Designing a nanobody against an ASCH domain protein

The site on this target, an ASCH domain-containing protein from unclassified Candidatus Gracilibacteria, poses a problem of mixed chemistry. Nonpolar and polar side chains share a helical surface, and the loops around it are rich in acids. A binder has to cover the oily parts while finding partners for the charged and polar groups it shields from water. All structures and binding outcomes here are computed, and none has been measured.

Target sequence: MRTYLLNVQEPYKTFILNGEKTFEGRLNKGKFAEMKVGDFLKLENTREKFEIISKNIFANFSKMMENLGFEKVIPDAESIDDAVNNVYYKFYSPEDEKKFGVVAIEIKKI

Starting nanobody: QVQLVESGGGLVQPGGSLRLSCAASGFTLSTYLSSWVRQAPGEGFEWVSSIFKGRTRIDGDSAKGRFTTSRDDAKNTLYLQMSNLQPEDTGVYYCATYRRRASGGYYESWGQGTQVTVSS

In silico complex, binder last:
Amino acid sequence: MRTYLLNVQEPYKTFILNGEKTFEGRLNKGKFAEMKVGDFLKLENTREKFEIISKNIFANFSKMMENLGFEKVIPDAESIDDAVNNVYYKFYSPEDEKKFGVVAIEIKKI
Amino acid sequence: QVQLVESGGGLVQPGGSLRLSCAASGFTLSTYLSSWVRQAPGEGFEWVSSIFKGRTRIDGDSAKGRFTTSRDDAKNTLYLQMSNLQPEDTGVYYCATYRRRASGGYYESWGQGTQVTVSS
Repeated sequence: MRTYLLNVQEPYKTFILNGEKTFEGRLNKGKFAEMKVGDFLKLENTREKFEIISKNIFANFSKMMENLGFEKVIPDAESIDDAVNNVYYKFYSPEDEKKFGVVAIEIKKI
Repeated sequence: QVQLVESGGGLVQPGGSLRLSCAASGFTLSTYLSSWVRQAPGEGFEWVSSIFKGRTRIDGDSAKGRFTTSRDDAKNTLYLQMSNLQPEDTGVYYCATYRRRASGGYYESWGQGTQVTVSS
């Protein structure tokens, strides 16, 4: 069992803390490709700890949110297109999305 | 001019109650994700409660049925009602708000904080 330290930008850190956001979506590479069900997450500058309770891989962010419901991933988005274009593509290129795919990590506060 | 002003803190004995207020001016609170956050001396920030789209959420570990949060839209004010206070609740309590920009990103606003001290 490993514990990973994550830096999540506001307001999504607060959405995780308050239970509105139960899935974290990232490119399927690096530590996110290594994470496993039963591992833990801590958020920077908080005391709370979370358990990874599911992990699913998708071809892209759009498919991820179609399957999970975008409200559980990006709670303040107006639509999947809004979340992809105005949240995810600020951090990730479409080329990297295609190259690596996307991982969705479901978390539960412990 | 956008402003958040917390009030209602003070010194109380264990088991006491306080009601914190966060008065907003220059913007409409109800359009924001609004939160109470606290910081004990020498520690990081701890999320306490939030209101989003009319839903209230409270940290179950720290609140354990002792805290409630609400918003009075007519007064543009966020509240935190705290009861059965204990020494571990000591800290500075802030309200923090977030609202999406049309062009992406967020407007973020914090108050200056109000001190809550629980000691015998």

Residues are numbered sequentially along each chain, with no antibody numbering scheme. Every swap is in the binder, mostly in its recognition loops, CDR1 to CDR3. Each variant is built on and compared with the working design, the best so far, which changes only when a variant outranks it.

1. What does Arg55Asn do in CDR2? Result: it comes out far behind in the prediction. Arg55 forms a salt bridge with target Glu20, whereas the variant cannot be placed reliably on the target. Asparagine is shorter and neutral, so the lost charge pairing is a likely contributor.

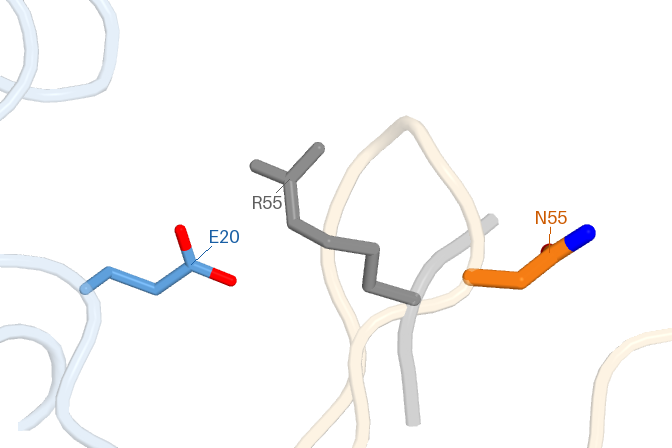
Arg55Asn beside target Glu20, with the old side chain gray, the new one orange and target residues blue. Dashes in these pictures mark polar contacts in a single prediction; the text follows the consensus of the predictions, so the two can differ.

2. How do Phe52Asp in CDR2 and Arg100Pro in CDR3 fare together? Result: the pair is predicted to impair binding severely. Phe52 rests against target Phe15, Glu20, Pro75 and Asp76. Arg100 lies along target Asp76, hydrogen-bonds to its backbone and pairs with target Asp82. No dependable complex emerges after the swaps. Adding an acid and removing a base could each be costly on this acidic surface.

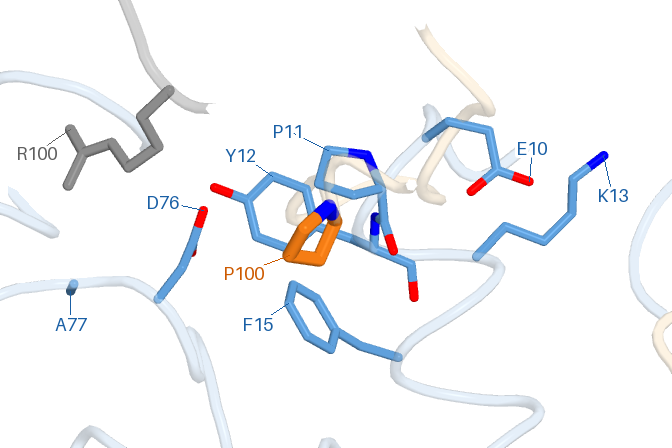
Arg100Pro laid onto the earlier design's pose, near target residues including Pro11, Tyr12 and Asp76.

3. What follows from Leu33Phe in CDR1 with Gly104Ser in CDR3? Result: the variant ranks far worse. Leu33 nestles against target Thr14 and Phe15, and Gly104 grazes target Lys90. With the swaps, the binder's position becomes uncertain. The ring may crowd the helix, or serine may restrict a loop shape that glycine allows.

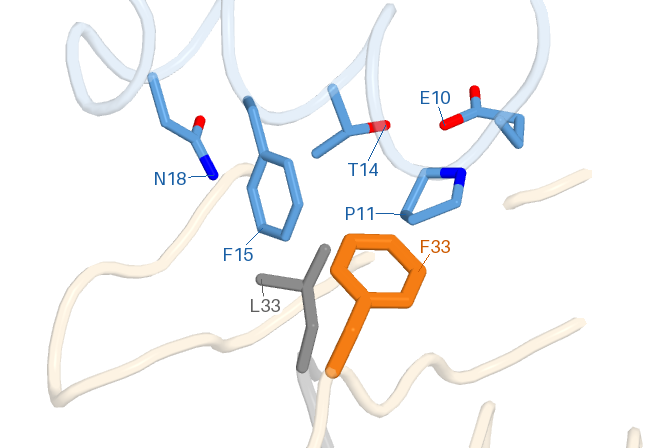
Leu33Phe near target Pro11, Thr14, Phe15 and Asn18.

4. What happens with Arg57Leu in CDR2? Result: it is predicted to be very harmful. Arg57 lies against target Asn18, hydrogen-bonds to its backbone and forms a salt bridge with target Glu20. Leucine still touches both residues but can make neither polar bond, and new contact between binder Leu33 and target Pro11 does not compensate. Filling this space appears insufficient without a hydrogen-bond donor.

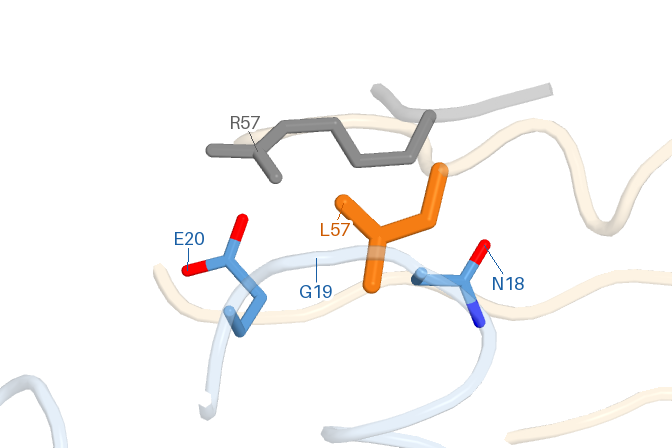
Arg57Leu beside target Asn18, Gly19 and Glu20.

5. Where does Tyr98Arg in CDR3 leave the design? Result: far behind in the prediction. The tyrosine sits against target Glu10 and Pro11, while the arginine variant has no trustworthy placement. Although a nearby glutamate might seem to invite a positive charge, a flat ring against the proline probably matters more.

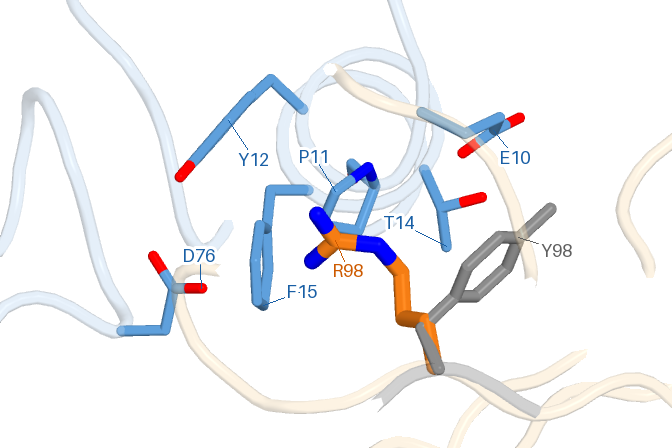
Tyr98Arg laid onto the earlier design's pose, near target residues including Glu10 and Pro11.

6. How does Arg55Ser in CDR2 combine with Tyr106Ile in CDR3? Result: the variant ranks worse. Ser55 gives up the salt bridge to target Glu20. Tyr106 covers target Pro11, Tyr12 and Asp76 and hydrogen-bonds to the latter two, but isoleucine keeps only the Pro11 contact. Binder Leu33 gains target Pro11 and binder Arg100 pairs with target Asp76, evidently without repaying the polar losses. Still, a modelled complex survives without Arg55.

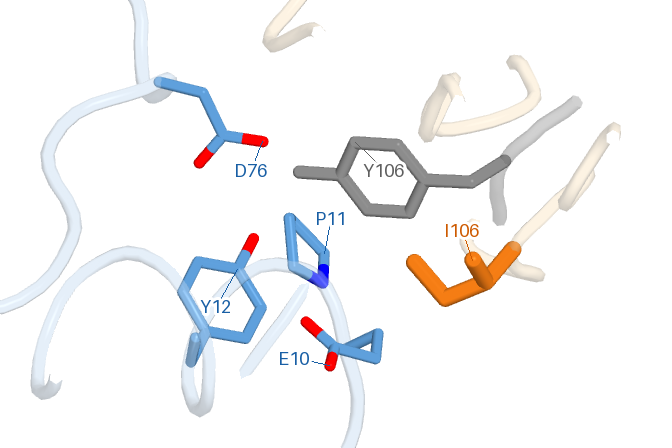
Tyr106Ile near target Glu10, Pro11, Tyr12 and Asp76.

7. What is the effect of Thr28Ile in CDR1 plus Tyr106Glu in CDR3? Result: predicted binding is greatly impaired. Thr28 has no lasting contact with the target, while Tyr106 has the packing and hydrogen bonds just described. The variant's placement is unreliable. Glutamate is the likelier culprit, since it removes the ring and brings negative charge toward target Asp76, though it is not tested alone.

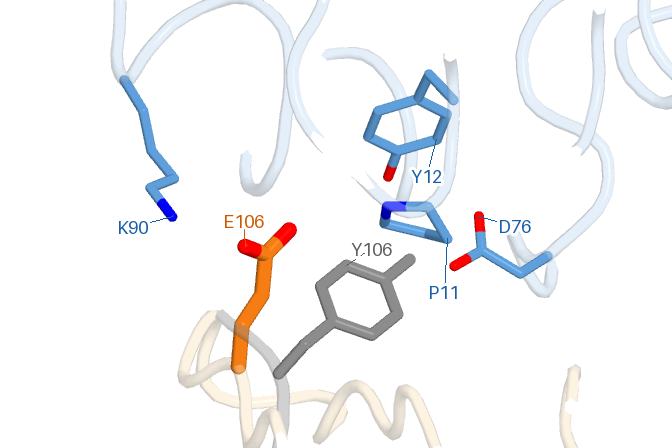
Tyr106Glu near target Pro11, Tyr12, Asp76 and Lys90.

8. What comes of Ser35Tyr in CDR1 with Arg57Asp in CDR2? Result: the pair comes out far behind in the prediction. Ser35 only brushes target Thr14, while Arg57 bonds to target Asn18 and Glu20. No convincing complex remains. Aspartate, like leucine, lacks arginine's donor groups, and it could also repel Glu20. The bulky tyrosine may add crowding.

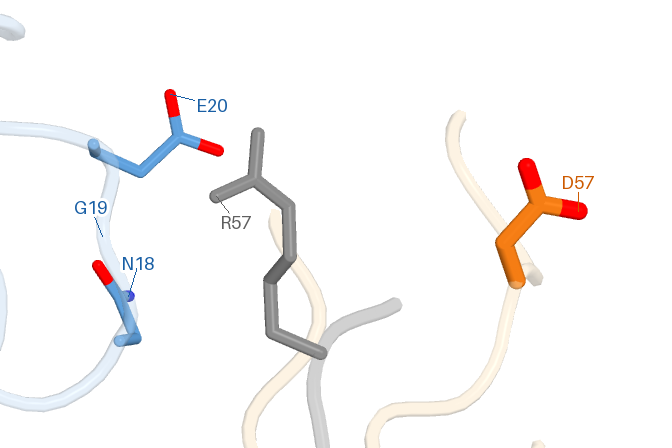
Arg57Asp laid onto the earlier design's pose, beside target Asn18, Gly19 and Glu20.

9. How does Ser50Tyr in CDR2 fare? Result: it ranks far worse. The small serine hydrogen-bonds to target Asn18, and with tyrosine the binder has no well-defined position. Both residues carry a hydroxyl, but tyrosine holds it much farther out on a ring, so this spot probably needs a compact side chain.

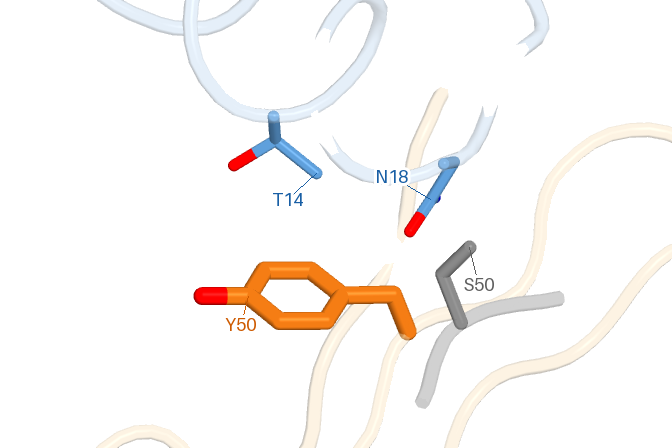
Ser50Tyr beside target Thr14 and Asn18.

10. What does Ile58Thr do in CDR2? Result: it comes out ahead in the prediction and joins the working design. Neither isoleucine nor threonine stays in touch with the target. Nearby, binder Arg57 loses its salt bridge to target Glu20, while binder Leu33 gains contact with target Pro11. These shifts do not clearly explain the gain, which may come through the shape of the loop.

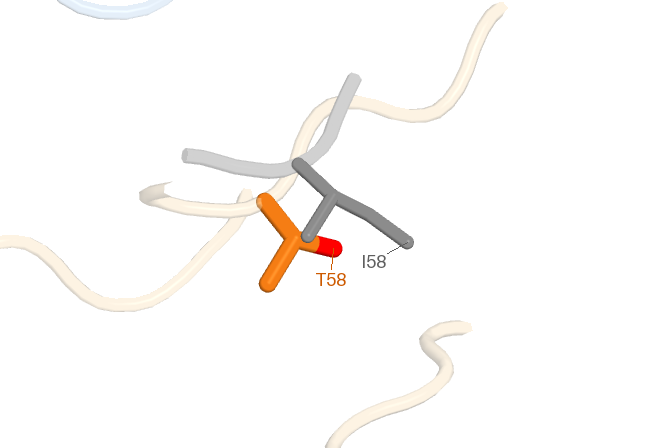
Ile58Thr, with no target residue close enough to be drawn.

11. What happens when Leu33Trp, Arg55Leu and Gly105Arg alter all three loops? Result: the combination is predicted to be very harmful. In the working design, Leu33 fits against target Pro11, Thr14 and Phe15, Arg55 pairs with target Glu20, and Gly105 skims target Asn86. The variant cannot be positioned with confidence. It repeats both a larger residue at 33 and a neutral one at 55, but the swaps' effects cannot be separated.

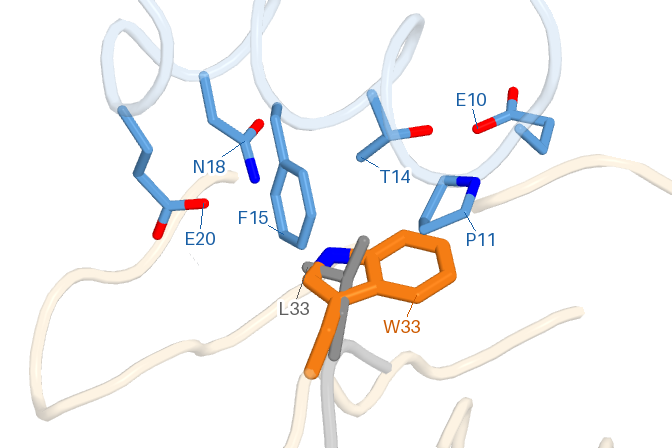
Leu33Trp near target residues including Pro11, Thr14 and Phe15.

12. How do Ala102Pro, Gly105Thr and Tyr107Ser act together in CDR3? Result: they are predicted to improve binding, and all three enter the working design. Ala102 lightly touches target Asn86, and proline extends this to target Asp82. Position 105 trades a glancing contact with target Asn86 for one with target Lys90, while 107 stays off the target. Binder Leu33 leaves target Pro11, and binder Arg100 loses its hydrogen bond to the backbone of target Asp76. The contacts explain little, though proline and the replacement of glycine may stiffen the loop.

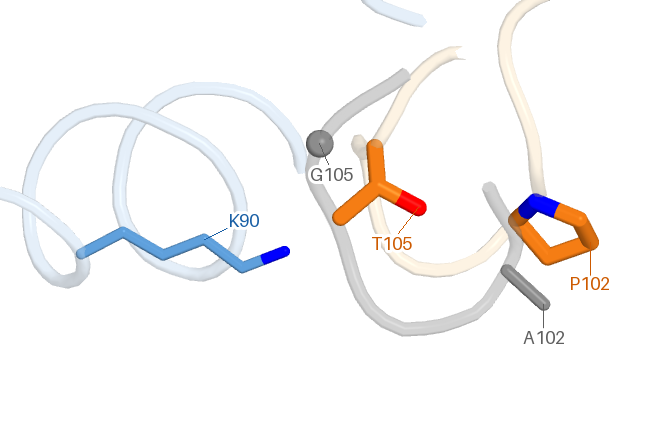
Ala102Pro and Gly105Thr, shown with target Lys90.

13. What follows from Ser50Thr and Arg55Met in CDR2 with Gly104Pro in CDR3? Result: the variant ranks far worse. Beforehand, Ser50 bonds to target Asn18, Arg55 pairs with target Glu20, and Gly104 lies just within reach of target Tyr12, Asn86 and Lys90. Afterward, the placement is uncertain. Threonine's extra methyl, methionine's lack of charge and proline's restricted backbone are all possible causes.

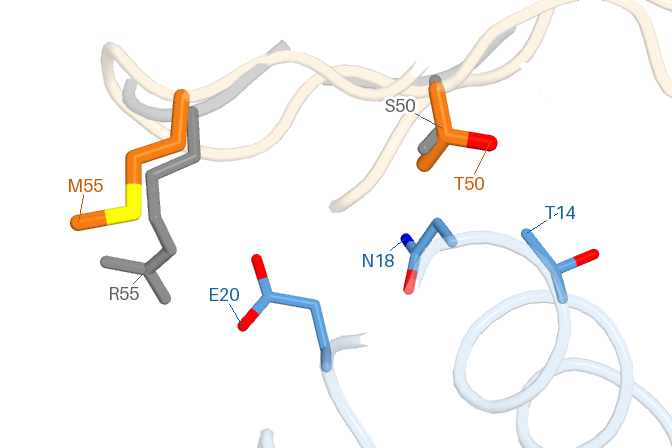
Ser50Thr and Arg55Met laid onto the earlier design's pose, near target Thr14, Asn18 and Glu20.

14. What is the effect of Lys53Arg in CDR2 with Arg100Lys and Ser103Asn in CDR3? Result: the set falls behind in the prediction. Position 53 still grazes target Pro75, and 103 keeps its backbone hydrogen bond to target Lys90. Arg100, however, lies along target Asp76 and pairs with both it and target Asp82, whereas lysine holds only Asp82. Binder Phe52 also slips off target Glu20 as binder Leu33 regains target Pro11. Arginine's broad charged group probably spans the acids better than lysine's single amine.

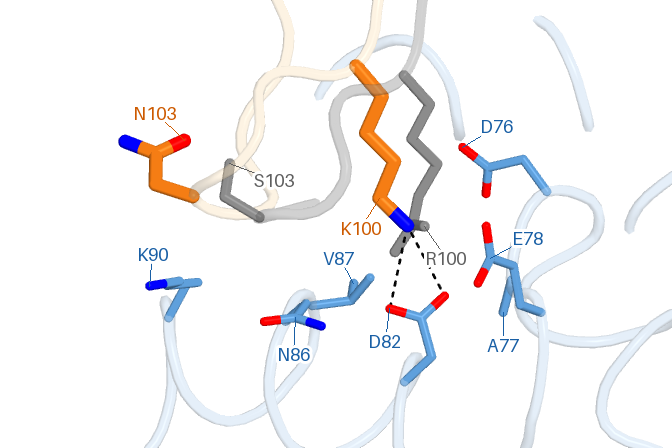
Arg100Lys and Ser103Asn near target residues including Asp76, Asp82 and Lys90.

15. What do Thr56Pro and Asp59Asn do in CDR2? Result: together they are predicted to be helpful, and the working design takes both. Asp59 sits close to the like charge of target Glu48, while neutral asparagine hydrogen-bonds to it. Binder Arg57 also recovers its salt bridge with target Glu20. Turning repulsion into a bond is a plausible explanation, although position 56, which has no steady contact before or after, may contribute by shaping the loop.

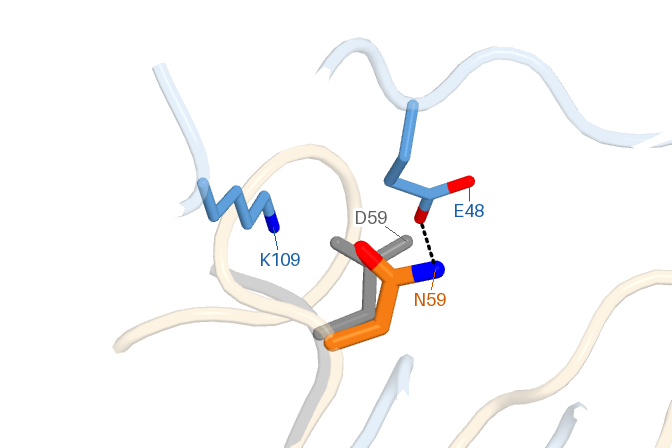
Asp59Asn beside target Glu48 and Lys109.

16. How does Tyr98Phe in CDR3 fare? Result: it ranks worse. Phenylalanine keeps the ring against target Glu10 and Pro11, but binder Phe52 loses contact with target Glu20. Only a hydroxyl is removed, and it has no evident hydrogen bond to the target, so the local contacts do not explain the drop. A subtle shift in seating is possible.

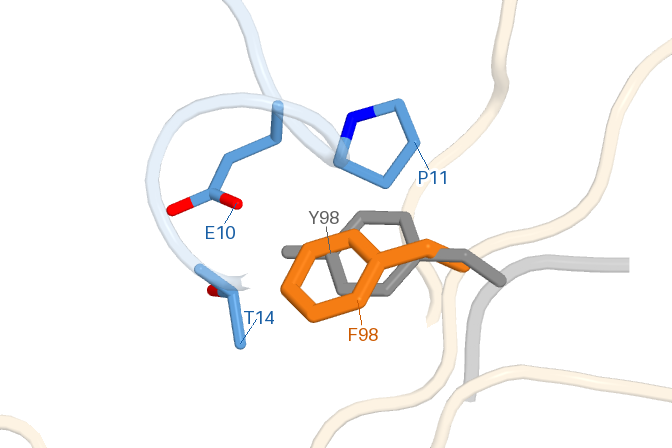
Tyr98Phe beside target Glu10, Pro11 and Thr14.

17. What comes of Lys53Arg in CDR2 with Ser103Gly and Tyr106His in CDR3? Result: the set is predicted to be harmless, ranking about level, so the working design stays as it is. Arg53 brushes target Asp76 and Ala77 as well as Pro75. Gly103 keeps the bond to target Lys90, which needs only the backbone. Histidine covers less of the target than Tyr106, yet retains the packing on Pro11 and the hydrogen bond to Asp76, suggesting that these are the position's main jobs.

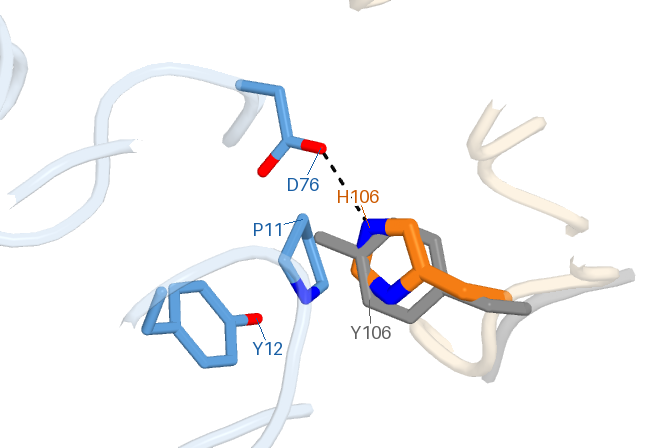
Tyr106His beside target Pro11, Tyr12 and Asp76.

18. What happens with Ser50Asn in CDR2 plus Tyr98Asn in CDR3? Result: the pair is predicted to impair binding badly. Ser50 bonds to target Asn18 and Tyr98 covers target Glu10 and Pro11, but the variant yields no reliable complex. Enlarging 50 and removing the ring at 98 each echo an unfavorable single swap, so either could be responsible.

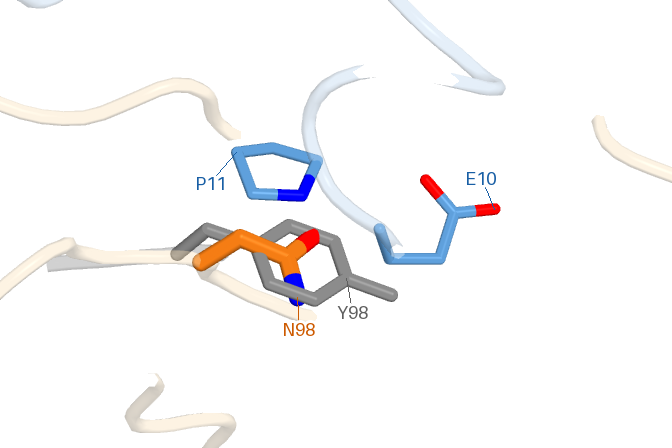
Tyr98Asn beside target Glu10 and Pro11.

19. How do Tyr98Phe, Thr105Val and Tyr106Thr combine in CDR3? Result: they come out behind in the prediction. Phe98 keeps its packing, Val105 loses the light touch on target Lys90, and Thr106 retains target Pro11 while giving up Tyr12 and Asp76. Binder Arg100 shifts its packing from target Asp76 to Val87 and bonds to the Asp76 backbone. Binder Leu33 gains target Pro11, and binder Phe52 again leaves target Glu20. Tyr98Phe is unfavorable alone, so any further cost from the short threonine is uncertain.

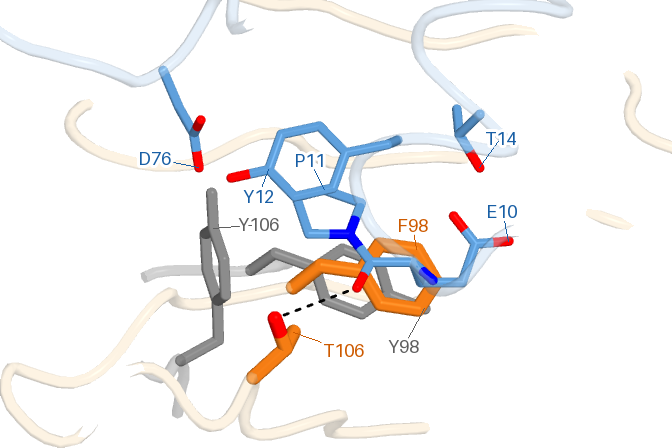
Tyr106Thr and Tyr98Phe near target Glu10, Pro11, Tyr12, Thr14 and Asp76.

The best design overall is variant 15, carrying Thr56Pro, Ile58Thr, Asp59Asn, Ala102Pro, Gly105Thr and Tyr107Ser. It ranks far better than the start, and its interface is predicted with confidence.

Final nanobody: QVQLVESGGGLVQPGGSLRLSCAASGFTLSTYLSSWVRQAPGEGFEWVSSIFKGRPRTNGDSAKGRFTTSRDDAKNTLYLQMSNLQPEDTGVYYCATYRRRPSGTYSESWGQGTQVTVSS

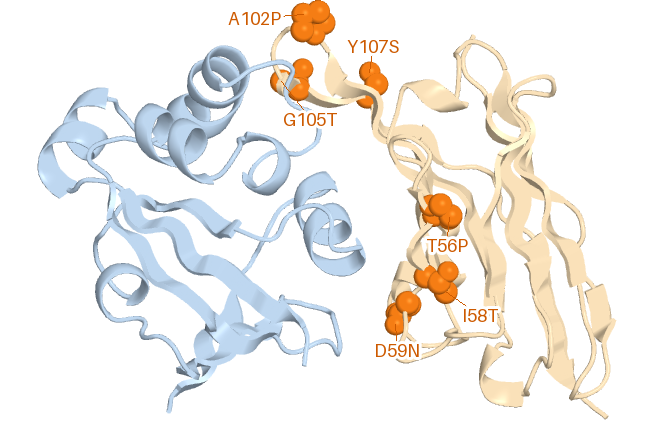
The whole final complex, with the target pale blue, the binder pale orange and side chains that differ from the start as orange spheres.

What does this target want from a binder? Against its helical face, the predictions favor closely fitted side chains: Leu33 on target Thr14 and Phe15, Phe52 on target Phe15 and Pro75, and a small Ser50 bonding to target Asn18. Framework Trp47, never varied, covers target Leu17 and Asn18. Position 98 does best as tyrosine against target Glu10 and Pro11. Position 106 seems to need a ring that can also hydrogen-bond to target Asp76, with histidine tolerated in one combination.

Around that face, the predictions favor answering the target's acids: arginine at 55 and 57 for Glu20, arginine at 100 for Asp76 and Asp82, and neutral asparagine at 59 for Glu48. Arg57 also supplies a donor for the backbone of target Asn18. At the rim, binder Glu43 and Glu46 pair with target Arg47, binder Asp61 pairs with target Lys109 despite lying near target Glu48, and the backbone of binder Pro102 and Ser103 bonds to target Asn86 and Lys90.

The predictions disfavor enlarging binder positions 33 or 50, replacing those arginines, removing the rings at 52, 98 or 106, and adding acids opposite the target's own, though several of these lessons rest on combined swaps. They favor keeping the central contacts and seeking gains at neighboring loop positions, where a swap can relieve a charge clash or perhaps steady the loop.